# A minibinder against a Sphingobium chemotaxis protein

The target is a chemotaxis protein from Sphingobium, or possibly one domain of it: MKQLYLFATLAGARVAIAAEEVEAVVRLTDIAPVPGLGRHVAGLSALRSRVLTVIDVAALIHGAATPAERRELAIIADIGGHSYGLMVDEVSDICWVPEGALPLRGRLDPVWMPYARAIVEHEAVPWLLVSPSGFLENGIADQAA

We start from this 65-residue minibinder: GREQKRLVRDLVSTLRHLFRVFGSVSPEELRRAVKEQLRRLAKGDGYSGDEVKEMLAFVEEVLSQ

Predicted complex (target, then binder):
Amino acid sequence: MKQLYLFATLAGARVAIAAEEVEAVVRLTDIAPVPGLGRHVAGLSALRSRVLTVIDVAALIHGAATPAERRELAIIADIGGHSYGLMVDEVSDICWVPEGALPLRGRLDPVWMPYARAIVEHEAVPWLLVSPSGFLENGIADQAA
Amino acid sequence: GREQKRLVRDLVSTLRHLFRVFGSVSPEELRRAVKEQLRRLAKGDGYSGDEVKEMLAFVEEVLSQ
Repeated sequence: MKQLYLFATLAGARVAIAAEEVEAVVRLTDIAPVPGLGRHVAGLSALRSRVLTVIDVAALIHGAATPAERRELAIIADIGGHSYGLMVDEVSDICWVPEGALPLRGRLDPVWMPYARAIVEHEAVPWLLVSPSGFLENGIADQAA
Repeated sequence: GREQKRLVRDLVSTLRHLFRVFGSVSPEELRRAVKEQLRRLAKGDGYSGDEVKEMLAFVEEVLSQ
């Protein structure tokens, strides 16, 4: 069954996200840091009188915060009634994929193992299928440790 | 107004959720965080000083819930 995917570069990797999980793609402006949350929580931003929680996925995956000058673009997802902005490097495409997702095969970079669910082939290269909520759930586990 | 109260409610709800999910916080720490974040977000949205004072006062009402 074909599915619609958004293709993006996220924390330096080619990822695919089911388009139904994406509310919007926005350009970030001011981000207000919140002390006492995980390093991957960049802070809060206001979007039309709504609060957006900005997640620095690169900080979660690679342990290093995204430089301020590169905090330009985010994918908006509504998770559990709260608006999240997942920082991305760029959005490459949104298109239907006839075969849908394929099982993970071969070696996967260990830093992506908690997040990658499958492979989506697009333009003859593999993209890691990820879900926005997956980054939040694994962030909770890291905080508890 | 209505927009101001919505922002305050959304901010309190969001911070309660984030601290539940990603951390822990005492009631006093939550109160300080809400007020600090409200000042920053309200400044970015162009609210006047009087509007910010009204929103800060409303924070106490929302936190009592």

Every structure and binding effect below is computed rather than measured.

The binder meets the target with two helices. Along helix 1, L7 rests on target S49, while D10, L11 and T14 gather around target V51, a strand residue whose backbone forms a hydrogen bond with binder D10. Binder H17 lies against target H82 and hydrogen-bonds to target Y84. Binder L15, L18, F19 and F22 cover a largely hydrophobic surface that includes target V34, L37, V41 and L44.

On helix 2, Q37 hydrogen-bonds to the backbone of target P33, R40 leans on target A32, and L41 meets target S45 and A46. Each mutant is compared with the parent sequence, meaning the best design so far.

## 1. L15K

The L15K form of the binder is predicted to grip the target far less tightly. The helix 1 leucine sits against target V34 and L44, whereas the lysine mutant cannot be placed reliably. The likely problem is the cost of burying a charge between hydrophobic side chains. L15 stays.

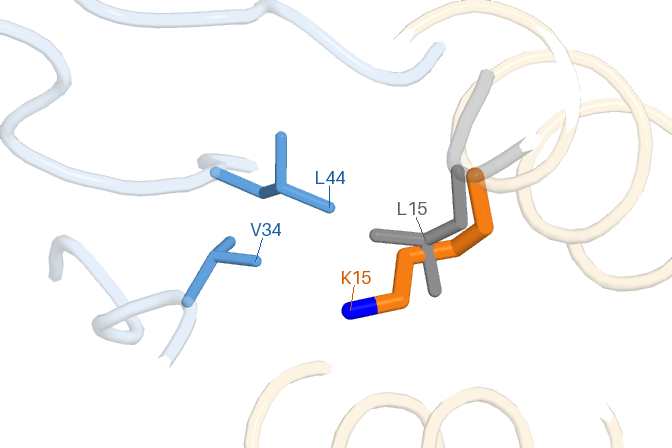
Binder L15K beside target V34 and L44, with the old side chain gray, the new one orange and target residues blue. Here and below, any dashes link polar atoms that lie close in one sampled model; the text goes by what most predictions agree on, which may be fewer bonds.

## 2. L7S+T14Y

If L7S+T14Y were made, binding would be expected to suffer. These helix 1 positions originally touch target S49 and V51, respectively, and the mutant has no dependable binding arrangement. Serine offers less packing surface and tyrosine may crowd the target strand, but their effects cannot be separated. Neither is kept.

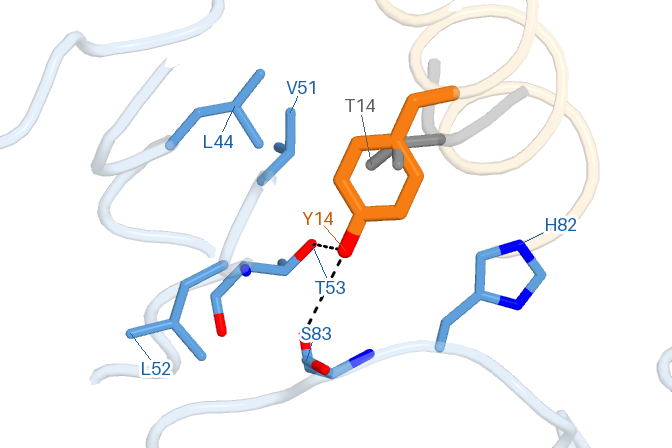
Binder T14Y with target L44, V51, T53 and H82.

## 3. L18Q

Under L18Q, the modelled interface becomes much weaker. The leucine reaches from helix 1 to target L37, T53 and Y84; with glutamine, the binder's position is uncertain. A polar amide probably loses favorable contact with water here without finding replacement partners. The parent sequence stands.

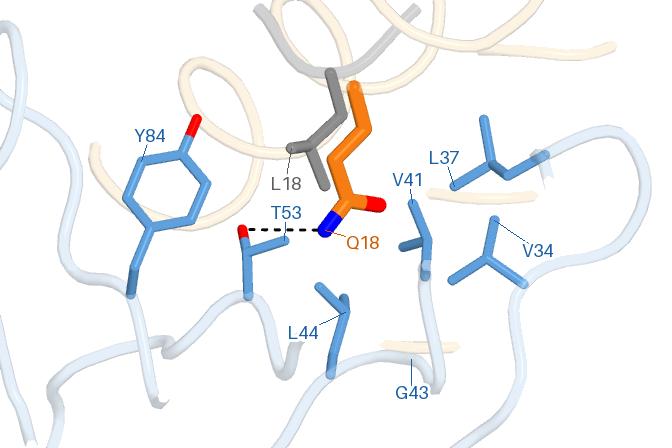
Binder L18Q among target L37, L44, T53 and Y84.

## 4. R6E

The R6E form is predicted to hold the target about as tightly as the parent sequence. Both side chains only graze target S49 from helix 1. Tolerance of a charge reversal suggests that this position contributes little, and R6 remains.

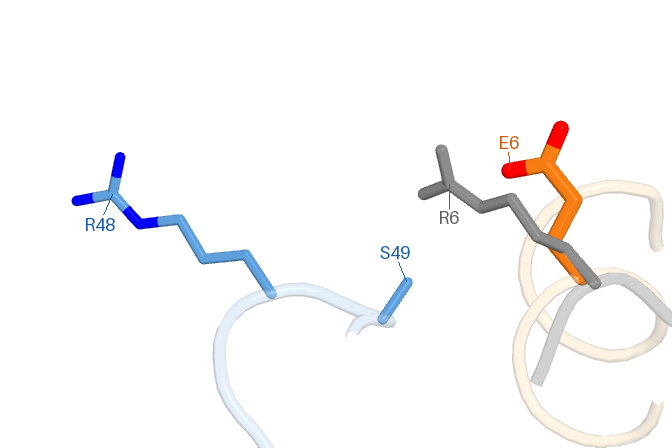
Binder R6E near target R48 and S49.

## 5. T14I

With T14I, predicted binding is severely compromised. Threonine on helix 1 lies against target V51, but the isoleucine mutant settles into no clear placement. Both residues branch at the beta carbon, so threonine's smaller size or its hydroxyl may matter. It is retained.

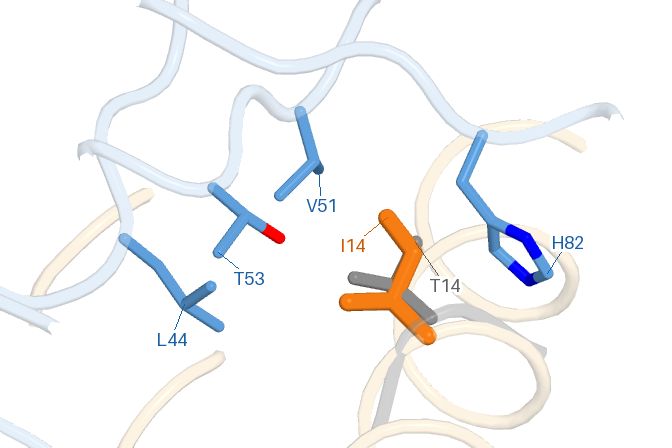
Binder T14I with target L44, V51, T53 and H82.

## 6. V21Y

Under V21Y, the computed interface is neither appreciably stronger nor weaker. Valine on helix 1 scarcely reaches target I140, while the longer tyrosine rests against it. An added contact need not improve a design, and the substitution is left out.

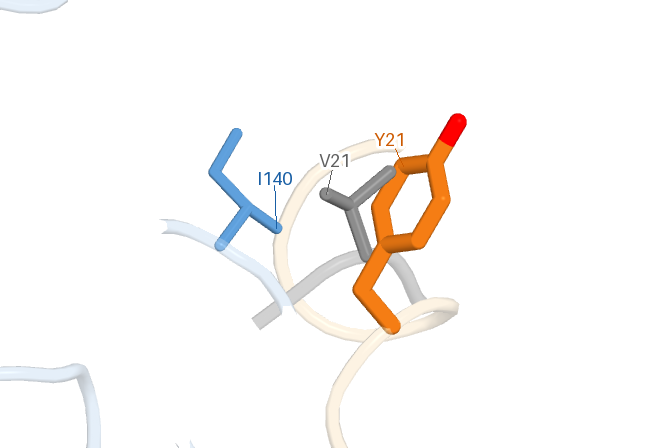
Binder V21Y beside target I140.

## 7. D45L

The D45L form is predicted to grip the target far more tightly. Aspartate on helix 2 only brushes target A46, whereas leucine packs against both A46 and R48. A nearby arginine might seem to call for an acid, but its long hydrocarbon stem also offers nonpolar surface, which plausibly suits leucine. D45L enters the parent sequence.

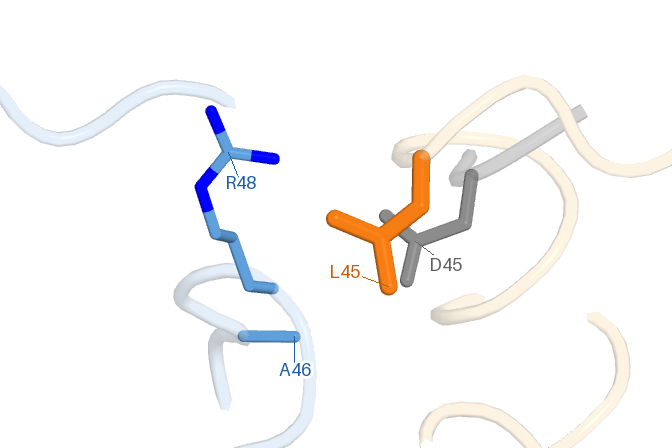
Binder D45L with target A46 and R48.

## 8. L18Y

If L18Y were made, we would expect binding to fall sharply. In the parent sequence, this helix 1 leucine contacts target L37 and T53; tyrosine leaves the complex poorly defined. Together with L18Q, this suggests a site suited to a moderately sized, fully nonpolar side chain. L18 stays.

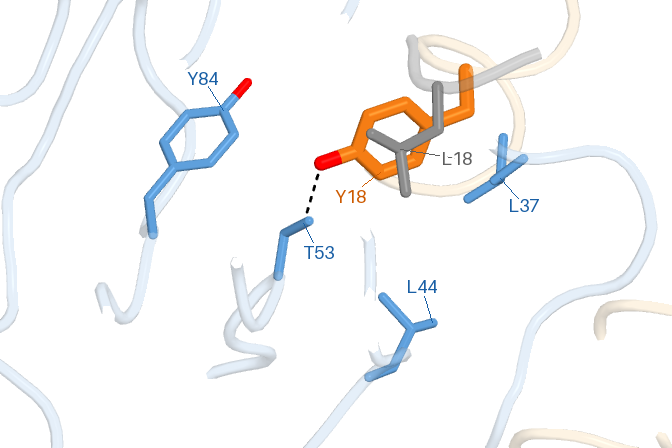
Binder L18Y among target L37, L44, T53 and Y84.

## 9. A33I

Under A33I, the predicted interface becomes much stronger. Alanine on helix 2 makes no consistent contact, but isoleucine reaches P35 in a target loop. The larger side chain probably closes a gap and covers the nonpolar proline ring. A33I joins D45L in the parent sequence.

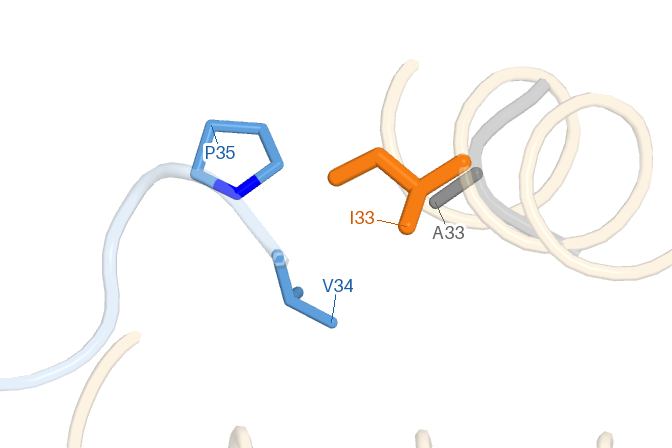
Binder A33I beside target V34 and P35.

## 10. F22A

The F22A form is predicted to bind about as tightly as the parent sequence. Phenylalanine on helix 1 touches target H40, V41, L136 and G139, while alanine merely skims target L37 and I140. The contacts do not explain why losing the ring costs so little. The substitution is not adopted.

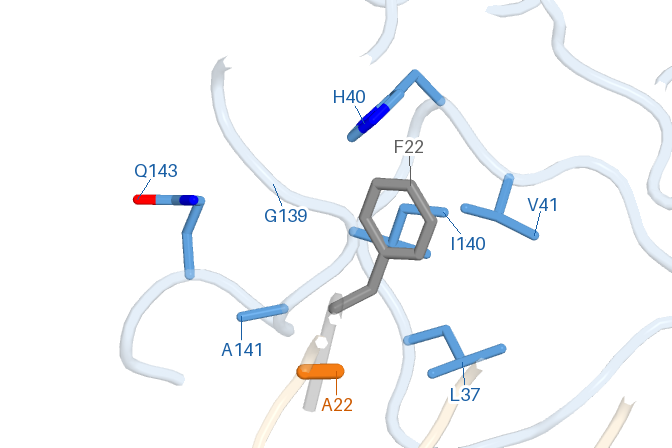
Binder F22A with target L37, H40, V41, G139 and I140.

## 11. F22I

If F22I were made, predicted binding would be essentially untouched. Isoleucine trades the ring's contacts for packing against target L37 and I140. This position appears to accept quite different nonpolar shapes, and the parent sequence is unchanged.

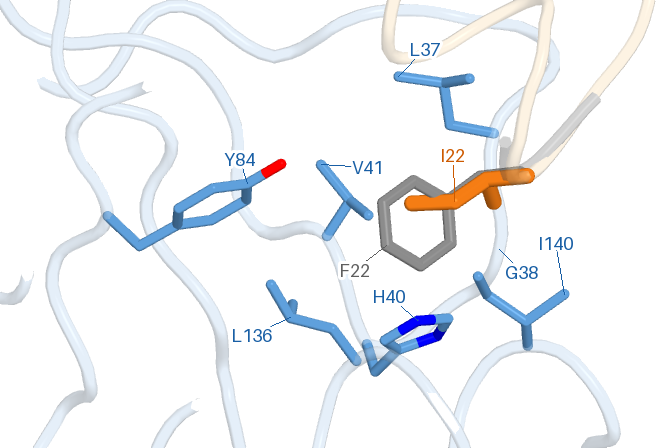
Binder F22I with target L37, H40, V41, L136 and I140.

## 12. F22L+Q37L

Under F22L+Q37L, the modelled interface becomes stronger. Binder L22 rests on target I140 in place of the ring's former partners. On helix 2, replacing Q37 with leucine preserves contact with target A32 but gives up target V34, L44 and the hydrogen bond to the P33 backbone.

Meanwhile, binder R40 gains a salt bridge to target D30 and a hydrogen bond to the backbone of target I31. These may outweigh the losses, although neither substitution can be credited alone. Both enter the parent sequence.

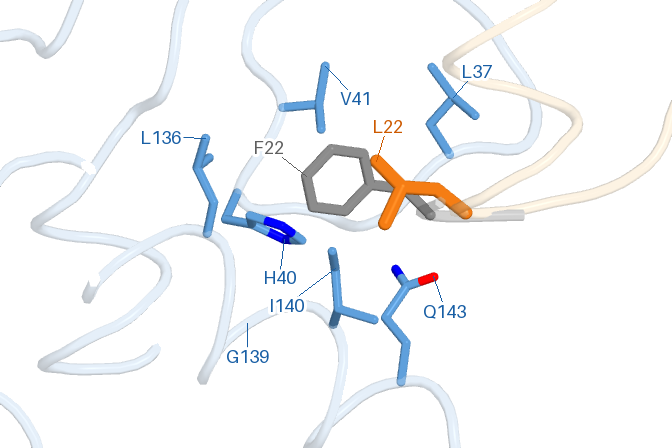
Binder F22L with target H40, V41, L136, G139 and I140.

## 13. D10W+L15Y

The D10W+L15Y form is predicted to grip far less tightly. On helix 1, D10 hydrogen-bonds to the backbone of target V51, and L15 fits against target V34 and L44. The mutant yields no trustworthy arrangement. Either large ring could crowd the interface, and losing aspartate's hydrogen bond may add to the cost. Neither is kept.

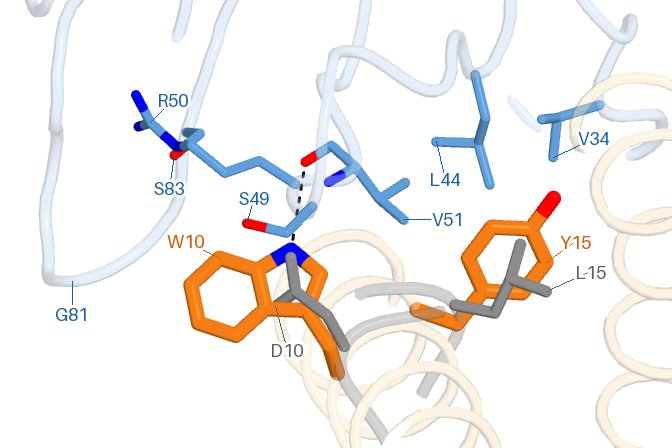
Binder D10W+L15Y with target V34, L44, S49 and V51.

## 14. F19M

If F19M were made, binding would be expected to weaken. Phenylalanine on helix 1 covers target V34 and L37, whereas methionine only brushes target V34 and P35. Binder L22 picks up target L37, but binder I33 loses target P35. The rigid ring may seat this target loop better than a flexible chain does, and F19 stays.

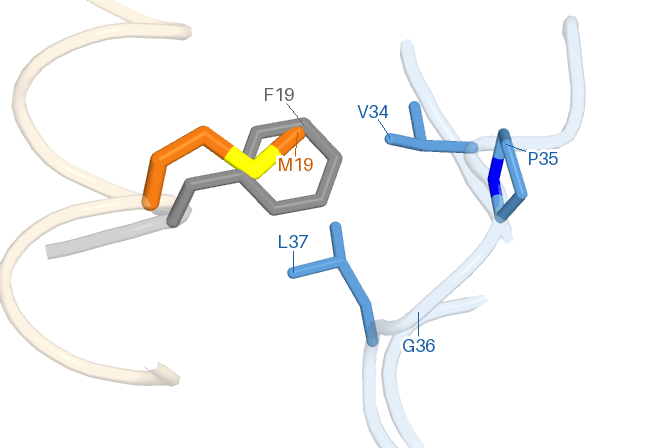
Binder F19M along target V34, P35, G36 and L37.

## 15. L15I+F19W

Under L15I+F19W, the computed interface becomes much weaker. On helix 1, I15 keeps target L44 but loses V34, and W19 makes no lasting target contact. Both replacements are hydrophobic, so shape probably matters, though we cannot apportion the loss between them. The pair is set aside.

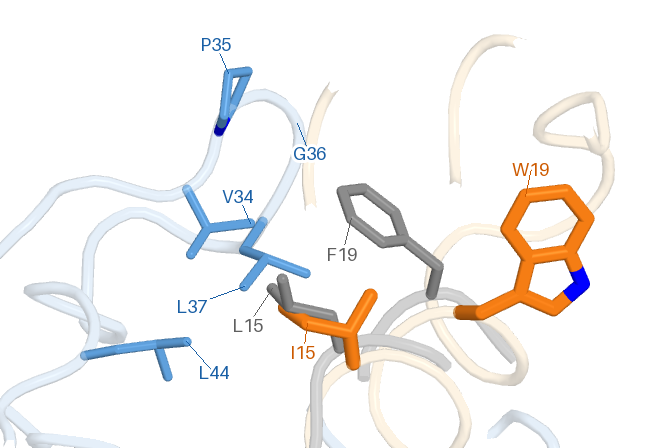
Binder L15I+F19W with target V34, P35, L37 and L44.

## 16. L37F

The L37F form of the binder is predicted to hold the target far less tightly. Leucine on helix 2 touches target A32, and phenylalanine adds target P33, V34 and L44. Binder E3 also gains a salt bridge to target R48, and binder L22 reaches target L37.

However, binder L15 loses target V34, and binder I33 loses target P35. The ring may win its own contacts by displacing more valuable ones. Leucine is retained.

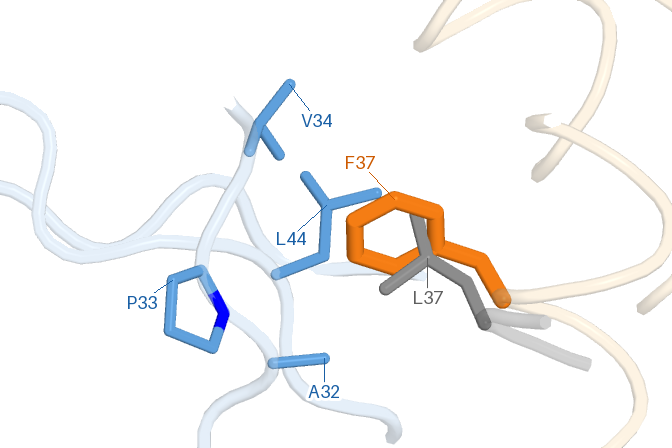
Binder L37F with target A32, P33, V34 and L44.

## What this target wants from a binder

The best design carries F22L+A33I+Q37L+D45L. It is predicted to bind far better than the starting design, with a confidently modelled interface.

Its sequence is: GREQKRLVRDLVSTLRHLFRVLGSVSPEELRRIVKELLRRLAKGLGYSGDEVKEMLAFVEEVLSQ

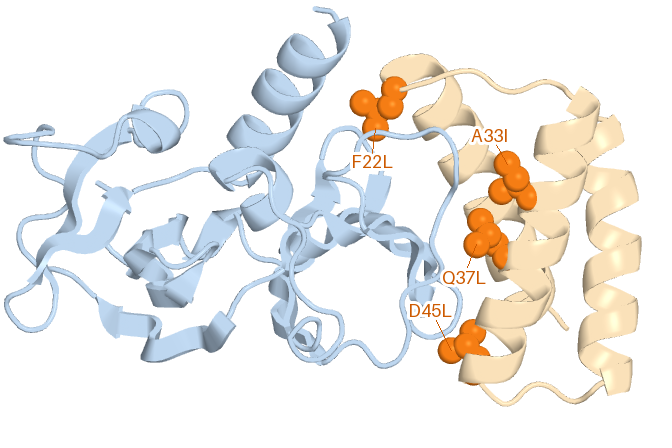
The final complex, with the target pale blue, the binder pale orange and the side chains of F22L+A33I+Q37L+D45L as orange spheres.

On helix 1, the predictions favor a closely fitted hydrophobic center: leucines at 15 and 18 and phenylalanine at 19, covering target V34, L37, L44 and T53. Beside it, they favor a small threonine at binder position 14, against target V51. Binder D10 and H17 retain their hydrogen bonds, although neither is tested alone.

On helix 2, the clearest predicted gains come from branched nonpolar side chains: I33 against target P35, and L45 against target A46 and R48. Binder leucines 22 and 37 are favored as a pair, accompanied by a salt bridge from binder R40 to target D30.

Binder positions 6, 21 and 22 tolerate the substitutions tried. The predictions argue against a charge at binder position 15, polar or aromatic replacements at 18, larger residues at 14, a flexible chain at 19 and a bulky ring at 37. Overall, they favor filling gaps with nonpolar side chains while preserving the packing around target V34 and P35.